How does a small helical protein hold on to a surface that is partly oily and partly charged? The target, a conserved domain protein from Ruminococcus, offers aromatic rings and small helical residues bordered by acidic and basic side chains. An 84-residue minibinder has to cover the nonpolar parts while accommodating the polar ones.

Target sequence: MREINWAEPFDKPLSGAAKGVLATMMCLPESDYLTAEELYSRFKADPPMVIDDAIAELMSEDKQFLICVNGRYAVNKMKLLEINTI

Starting binder: MKKAKEVRKKIIALLESAIKAAKKTDSLAELHYYAFINLRFLNELDEEDKDYFYRQFRTLAESQSAEEIRKFIKAQHEYLKSRL

The two are predicted to dock like this:
Amino acid sequence: MREINWAEPFDKPLSGAAKGVLATMMCLPESDYLTAEELYSRFKADPPMVIDDAIAELMSEDKQFLICVNGRYAVNKMKLLEINTI
Amino acid sequence: MKKAKEVRKKIIALLESAIKAAKKTDSLAELHYYAFINLRFLNELDEEDKDYFYRQFRTLAESQSAEEIRKFIKAQHEYLKSRL
């Protein structure tokens, strides 16, 4: 989606794993609202703790690139939408 | 255009680092980050380059093969060098 600010999350202090999880979710629209188990299954070579830590980084107060609704994780489009509507 | 050429050069430098880093890890999350390194500049590329990367993104995001992802990173590098 061309309205998404692709640069914003990649310029933040995030681990490589956190950036990888986010990039994957941004590139697979049907991956919105995934449970933690579904995220683990997309990164089978990574221990679940690595994915949990990545989620925690992305959901931290100063990042908020992921949201959790009813135990399902999604990209925070409100945070990532381009502000060029002004 | 000169601006697109400068963006390609930036991505090429990032990919050279990504190729080296990708050899040191089997983590799929980290490998996906390296393969998507160009996302931060995607909107600055011309339409031909964007089409190349969009065609790759779905396959890459679904891959669970570390070696396939490493090959993809190298392919991106080769593609962009051919566009300088």

All structures and binding outcomes here are computed, not measured. Mutations are always in the binder, and each mutant is compared with the working design, the best so far. Initially, the binder's second helix makes most of the contacts, helped by its third helix and nearby loops.

What happens on changing tyrosine 33 to histidine and asparagine 43 to aspartate?

Prediction: The mutant is predicted to bind worse and is set aside. In the second helix, Tyr33 lies against target Phe10, Gly16 and Lys19, whereas the smaller histidine keeps only Lys19. Position 43 just grazes the target in either form. Lost ring coverage is a plausible cause, though the mutations are not separated.

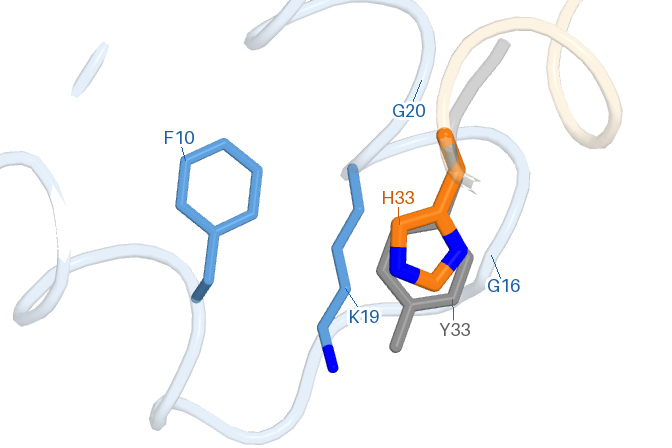
Tyrosine 33 to histidine near target Phe10, Gly16 and Lys19, with the old side chain gray, the new one orange and the target's residues blue. Dashes in these pictures mark polar contacts in a single prediction; the text follows the consensus of the predictions, so the two can differ.

How does the binder fare with phenylalanine 36 to valine and leucine 39 to phenylalanine?

Prediction: This pair is predicted to weaken binding greatly. Further along the same helix, Phe36 covers target Ala23 and Cys27, and Leu39 meets target Trp6, Phe10 and Ala23. The mutant has no reliable modelled placement, so its contacts cannot show which change disturbs this nonpolar patch.

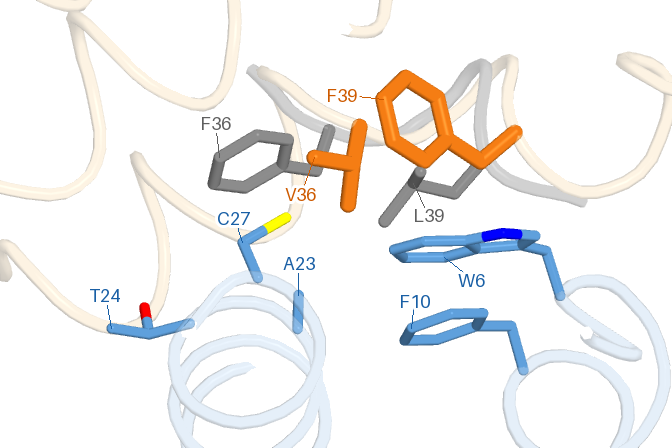
Phenylalanine 36 to valine and leucine 39 to phenylalanine, beside target Trp6, Phe10, Ala23 and Cys27.

What about alanine 29 to lysine with glutamine 64 to tyrosine?

Prediction: The combination is computed to be highly unfavorable. Ala29 nestles against target Ala17 and Phe43, its backbone hydrogen-bonded to target Asp46. Gln64, in a loop, bonds to the backbone of target Ser41. The mutant's position is uncertain, but lysine may crowd a small space, and tyrosine may be unable to copy the amide's bond.

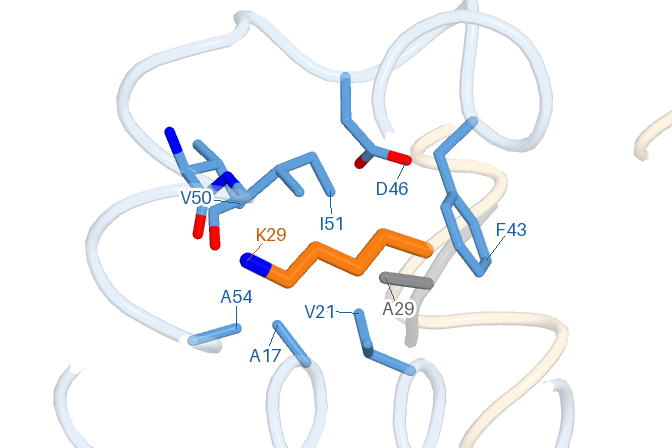
Alanine 29 to lysine, overlaid on the working design's pose near target Ala17, Phe43 and Asp46.

What follows from leucine 28 to isoleucine and tyrosine 33 to isoleucine?

Prediction: Much worse binding is predicted, with no dependable docking arrangement. Leu28 normally rests on target Phe43 and Ala45, and Tyr33 spreads across target Gly16. Isoleucine is nonpolar but branches close to the backbone, so its shape may fit poorly at either site.

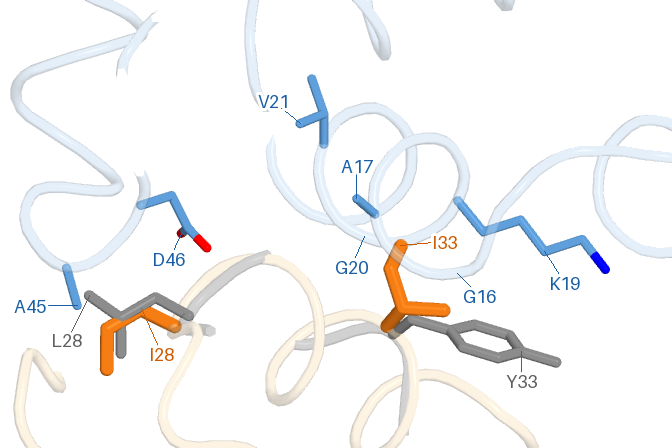
Leucine 28 and tyrosine 33 to isoleucine, overlaid on the working design's pose near target Gly16, Lys19 and Ala45.

What does arginine 40 to aspartate do?

Prediction: This single mutation is predicted to be very harmful. Arg40, in the second helix, touches target Ala7, and the mutant cannot be placed confidently. A short acid near target Asp11 might bring repulsion.

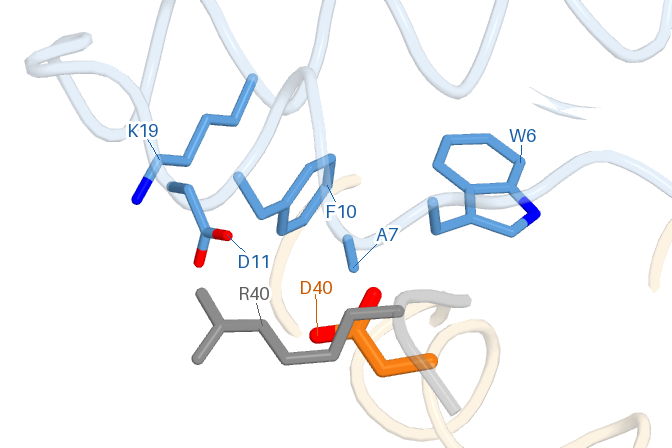
Arginine 40 to aspartate near target Ala7, Asp11 and Lys19.

How does leucine 28 to tyrosine compare?

Prediction: It is predicted to weaken binding. Tyrosine keeps leucine's contacts, including a backbone bond to target Asp46, and adds target Lys44. Binder Phe36 also gains target Thr24, but binder Gln64 loses its bond to target Ser41. The larger ring may unsettle the neighboring polar contact.

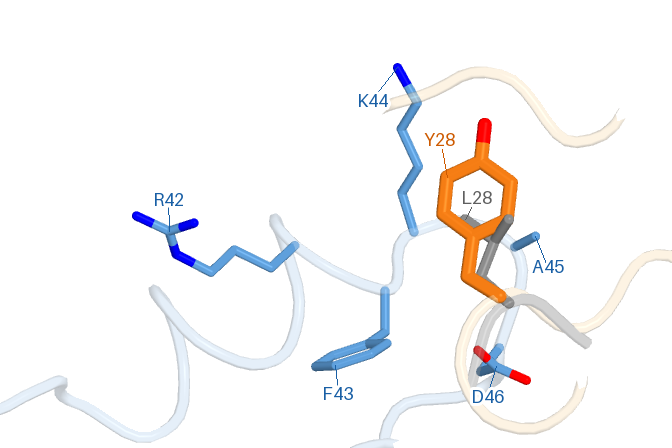
Leucine 28 to tyrosine beside target Phe43, Lys44, Ala45 and Asp46.

What comes of glutamate 30 to asparagine together with arginine 58 to serine?

Prediction: The mutant is predicted to bind better and becomes the working design. Where Glu30 merely leans on target Ala17, asparagine hydrogen-bonds to its backbone. On the third helix, Ser58 settles against target Pro29, which arginine only brushed. Binder Ala61 gains target Cys27 and binder Glu62 gains Pro29, though binder Arg40 leaves target Ala7. Shorter side chains may allow closer seating, but neither mutation can take sole credit.

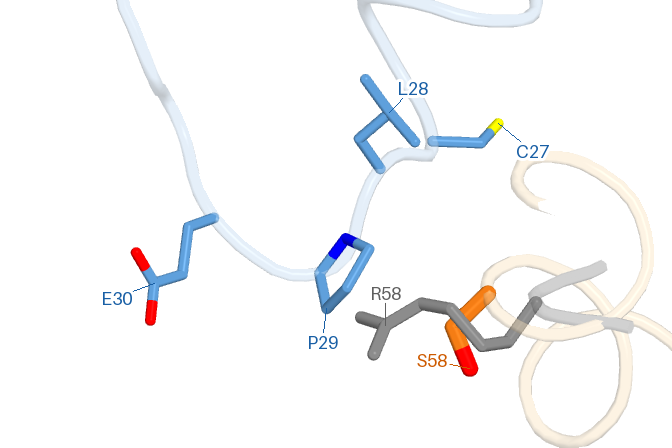
Arginine 58 to serine near target Cys27, Leu28 and Pro29.

What is the effect of tyrosine 33 to phenylalanine with leucine 39 to valine?

Prediction: The pair is computed to be unfavorable and is dropped. Phe33 retains target Gly16 and Lys19 and picks up Phe10, which tyrosine misses in the current model. Val39 keeps target Trp6 and Phe10 but falls short of Ala23 and Cys27, and the third helix loses target Pro29. An underfilled patch is one possible explanation.

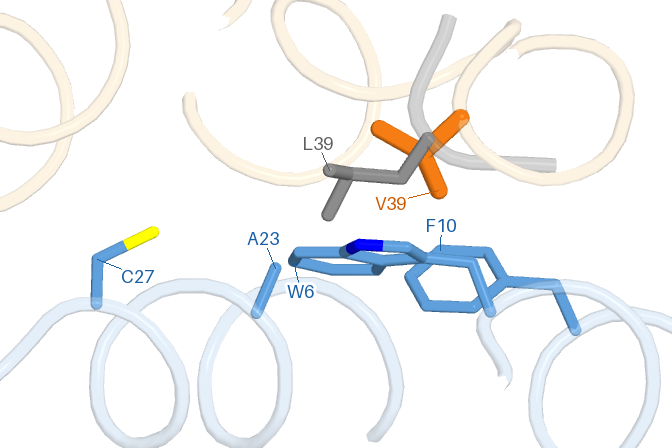
Leucine 39 to valine among target Trp6, Phe10, Ala23 and Cys27.

And leucine 39 to phenylalanine alone?

Prediction: This mutation is predicted to strengthen binding and is carried forward. The ring preserves leucine's contacts and extends to target Met26, while its backbone bonds to that of target Ala7. Binder Tyr54 and Phe57 now meet target Trp6. A larger nonpolar side chain seems to fill the patch better. This casts suspicion on Val36 in the earlier pairing, although the background has since changed.

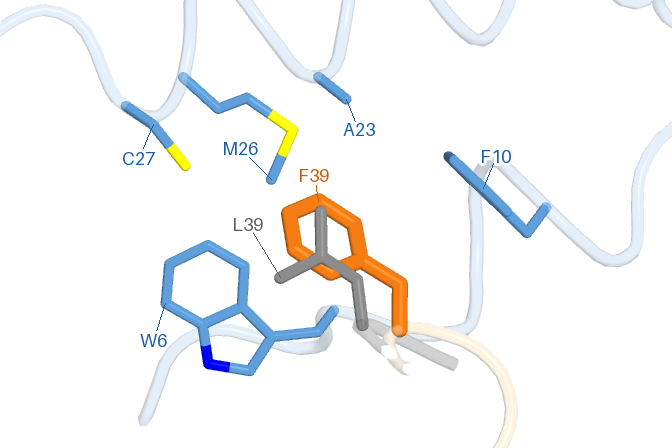
Leucine 39 to phenylalanine among target Trp6, Phe10, Ala23, Met26 and Cys27.

What happens with phenylalanine 36 to valine and arginine 40 to glutamate?

Prediction: Binding is predicted to be far worse. Val36 touches target Phe10 and Ala23 but gives up Cys27, and binder Phe39 loses target Ala23 and Met26. Arg40 lies against target Phe10, near the like-charged Lys19, whereas glutamate sits against target Asp11. Poorer filling and repulsion between acids could both contribute.

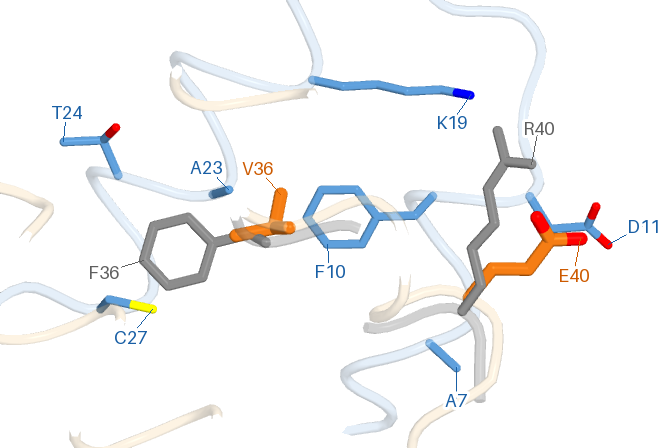
Phenylalanine 36 to valine and arginine 40 to glutamate, near target Phe10, Asp11, Ala23 and Cys27.

How does phenylalanine 57 to valine turn out?

Prediction: The change is predicted to be harmful. From the third helix, Phe57 spans target Trp6 and Cys27, while valine reaches only Cys27. Binder Phe36 gains target Trp6 and Phe10, but binder Phe39 loses target Phe10, Ala23 and Met26. The rings appear to position one another.

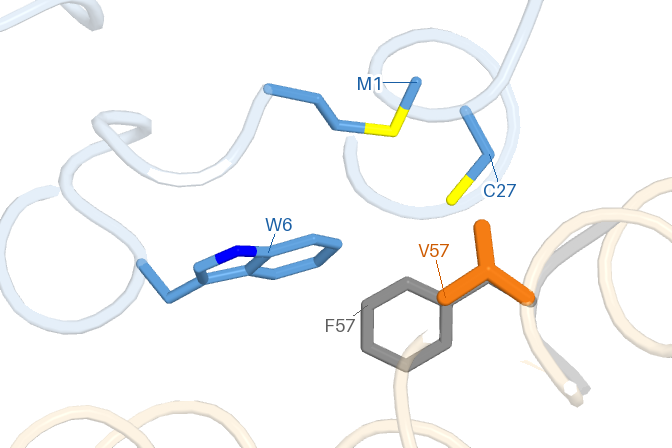
Phenylalanine 57 to valine beside target Trp6 and Cys27.

What about histidine 32 to lysine?

Prediction: The mutation is predicted to be helpful and joins the working design. His32, in the second helix, rests against target Gly20 and Phe43, which lysine only skims. Meanwhile, binder Gln64 gains contact with target Lys44 and a hydrogen bond to its backbone. The lysine's own contacts do not explain the gain.

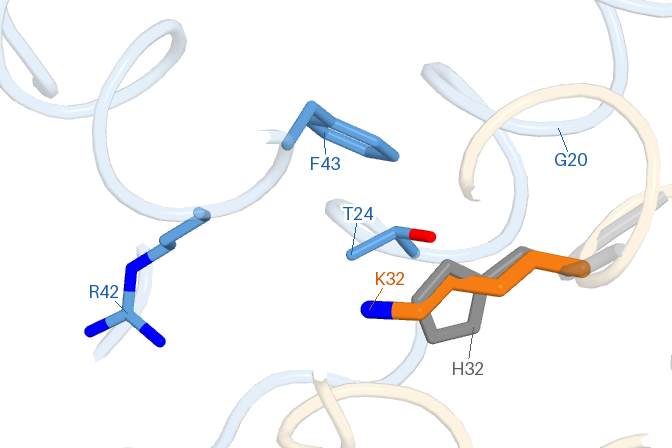
Histidine 32 to lysine near target Gly20, Thr24, Arg42 and Phe43.

What results from tyrosine 33 to lysine and glutamate 62 to aspartate?

Prediction: A large loss of binding is predicted, and no convincing complex emerges. Lysine replaces a ring with a positive charge beside target Lys19, which could repel it. Aspartate shortens the side chain touching target Pro29. Their effects cannot be separated.

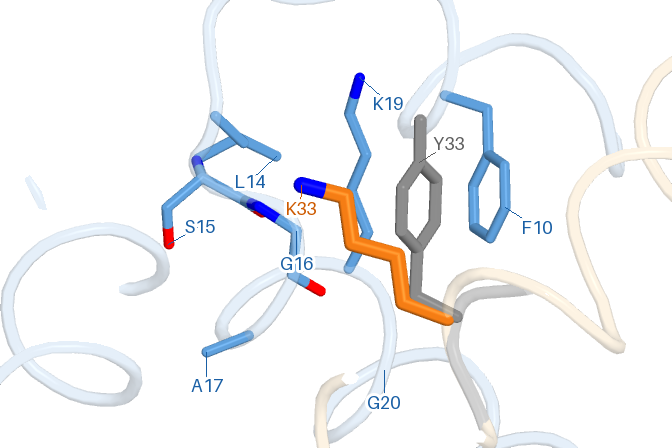
Tyrosine 33 to lysine, overlaid on the working design's pose near target Phe10, Gly16 and Lys19.

What does glutamate 62 to valine do?

Prediction: It is predicted to be harmless but no real help, so Glu62 stays. Both side chains touch target Pro29, suggesting that this contact needs no charge.

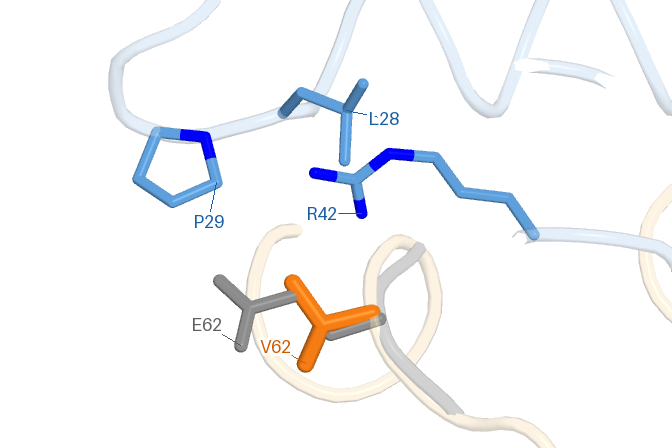
Glutamate 62 to valine near target Leu28, Pro29 and Arg42.

How do tyrosine 33 to histidine and phenylalanine 36 to valine fare together?

Prediction: They are computed to be strongly unfavorable. His33 loses target Phe10, and Val36 loses target Cys27. Binder Phe39 gives up target Ala23, Met26 and the bond to Ala7. A new bond from binder Asn43 to target Asn5 apparently cannot offset the thinner nonpolar coverage.

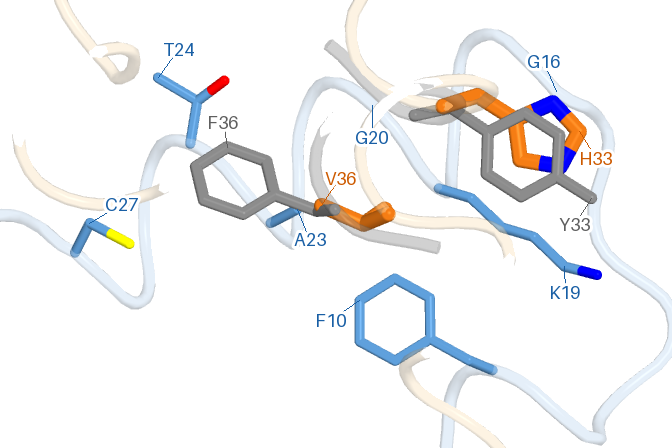
Tyrosine 33 to histidine and phenylalanine 36 to valine, near target Phe10, Gly16, Ala23 and Cys27.

What about leucine 28 to alanine with tyrosine 33 to phenylalanine?

Prediction: The mutant is predicted to bind much worse. Ala28 keeps target Phe43 and the backbone bond to Asp46 but loses Ala45. Phe33 retains tyrosine's partners, while binder Phe39 loses its bond to target Ala7. The shortened side chain at 28 may be responsible, but the missing hydroxyl at 33 could also matter.

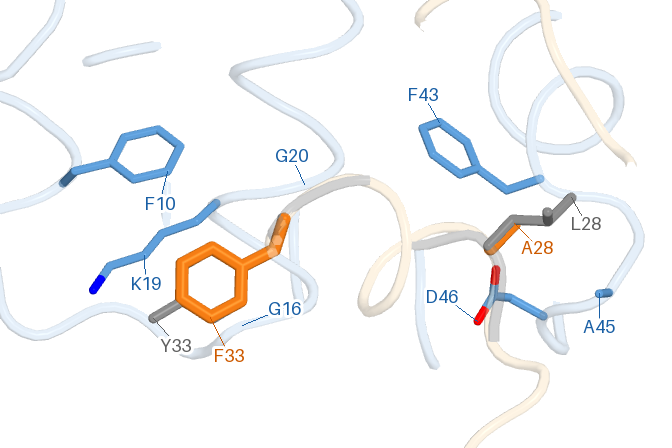
Leucine 28 to alanine and tyrosine 33 to phenylalanine, near target Phe10, Lys19, Phe43 and Ala45.

What follows from tyrosine 33 to asparagine?

Prediction: This mutation is predicted to weaken binding sharply. Asparagine still meets target Gly16 and Lys19 but misses Phe10, and binder Phe39 again loses its bond to target Ala7. Made alone, the change suggests that a small amide cannot replace tyrosine's broad ring.

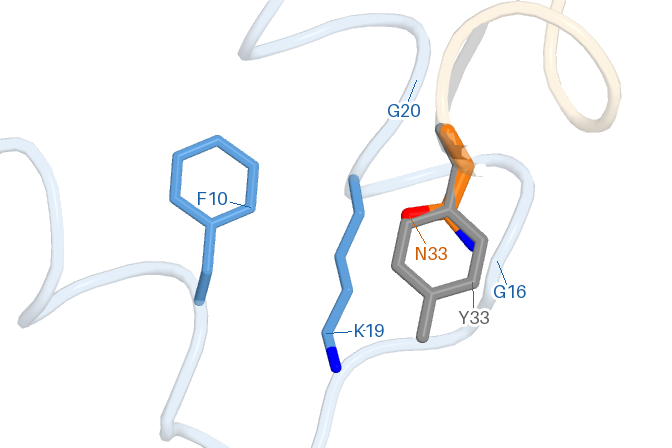
Tyrosine 33 to asparagine beside target Phe10, Gly16 and Lys19.

The best design overall carries glutamate 30 to asparagine, histidine 32 to lysine, leucine 39 to phenylalanine and arginine 58 to serine. It is predicted to bind far better than the start, with a confidently modelled interface.

Final binder: MKKAKEVRKKIIALLESAIKAAKKTDSLANLKYYAFINFRFLNELDEEDKDYFYRQFSTLAESQSAEEIRKFIKAQHEYLKSRL

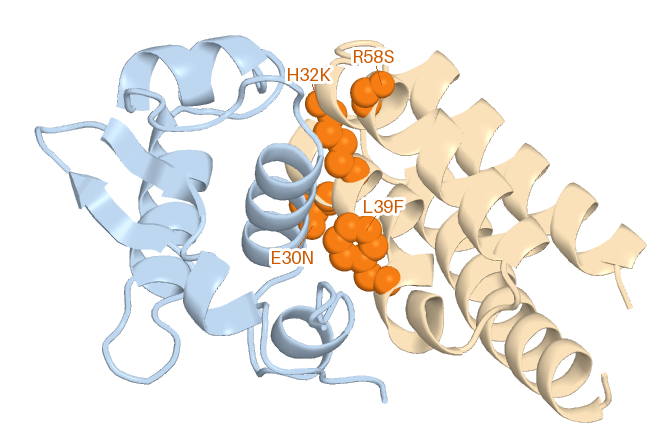
The final complex, with the target pale blue, the binder pale orange and side chains that differ from the start as orange spheres.

What does this target want? The predictions favor large aromatic side chains over its Trp6, Phe10, Ala23, Met26 and Cys27, supplied by binder Phe36, Phe39 and Phe57, with binder Tyr33 extending the cover to target Gly16 and Lys19. Near target Phe43, they favor keeping binder Leu28 and Ala29, whose backbones bond to target Asp46.

Around this core, the favored binder residues are polar: Asn30 and Gln64 bond to the target's backbone, Ser58 fits against target Pro29, and Arg40 forms a salt bridge with target Asp11 in the final model. Lysine is preferred to histidine at binder position 32, and position 62 tolerates valine. The predictions argue against an acid at 40, tyrosine at 28 and shrinking the central rings, with the evidence at 36 coming only from paired mutations.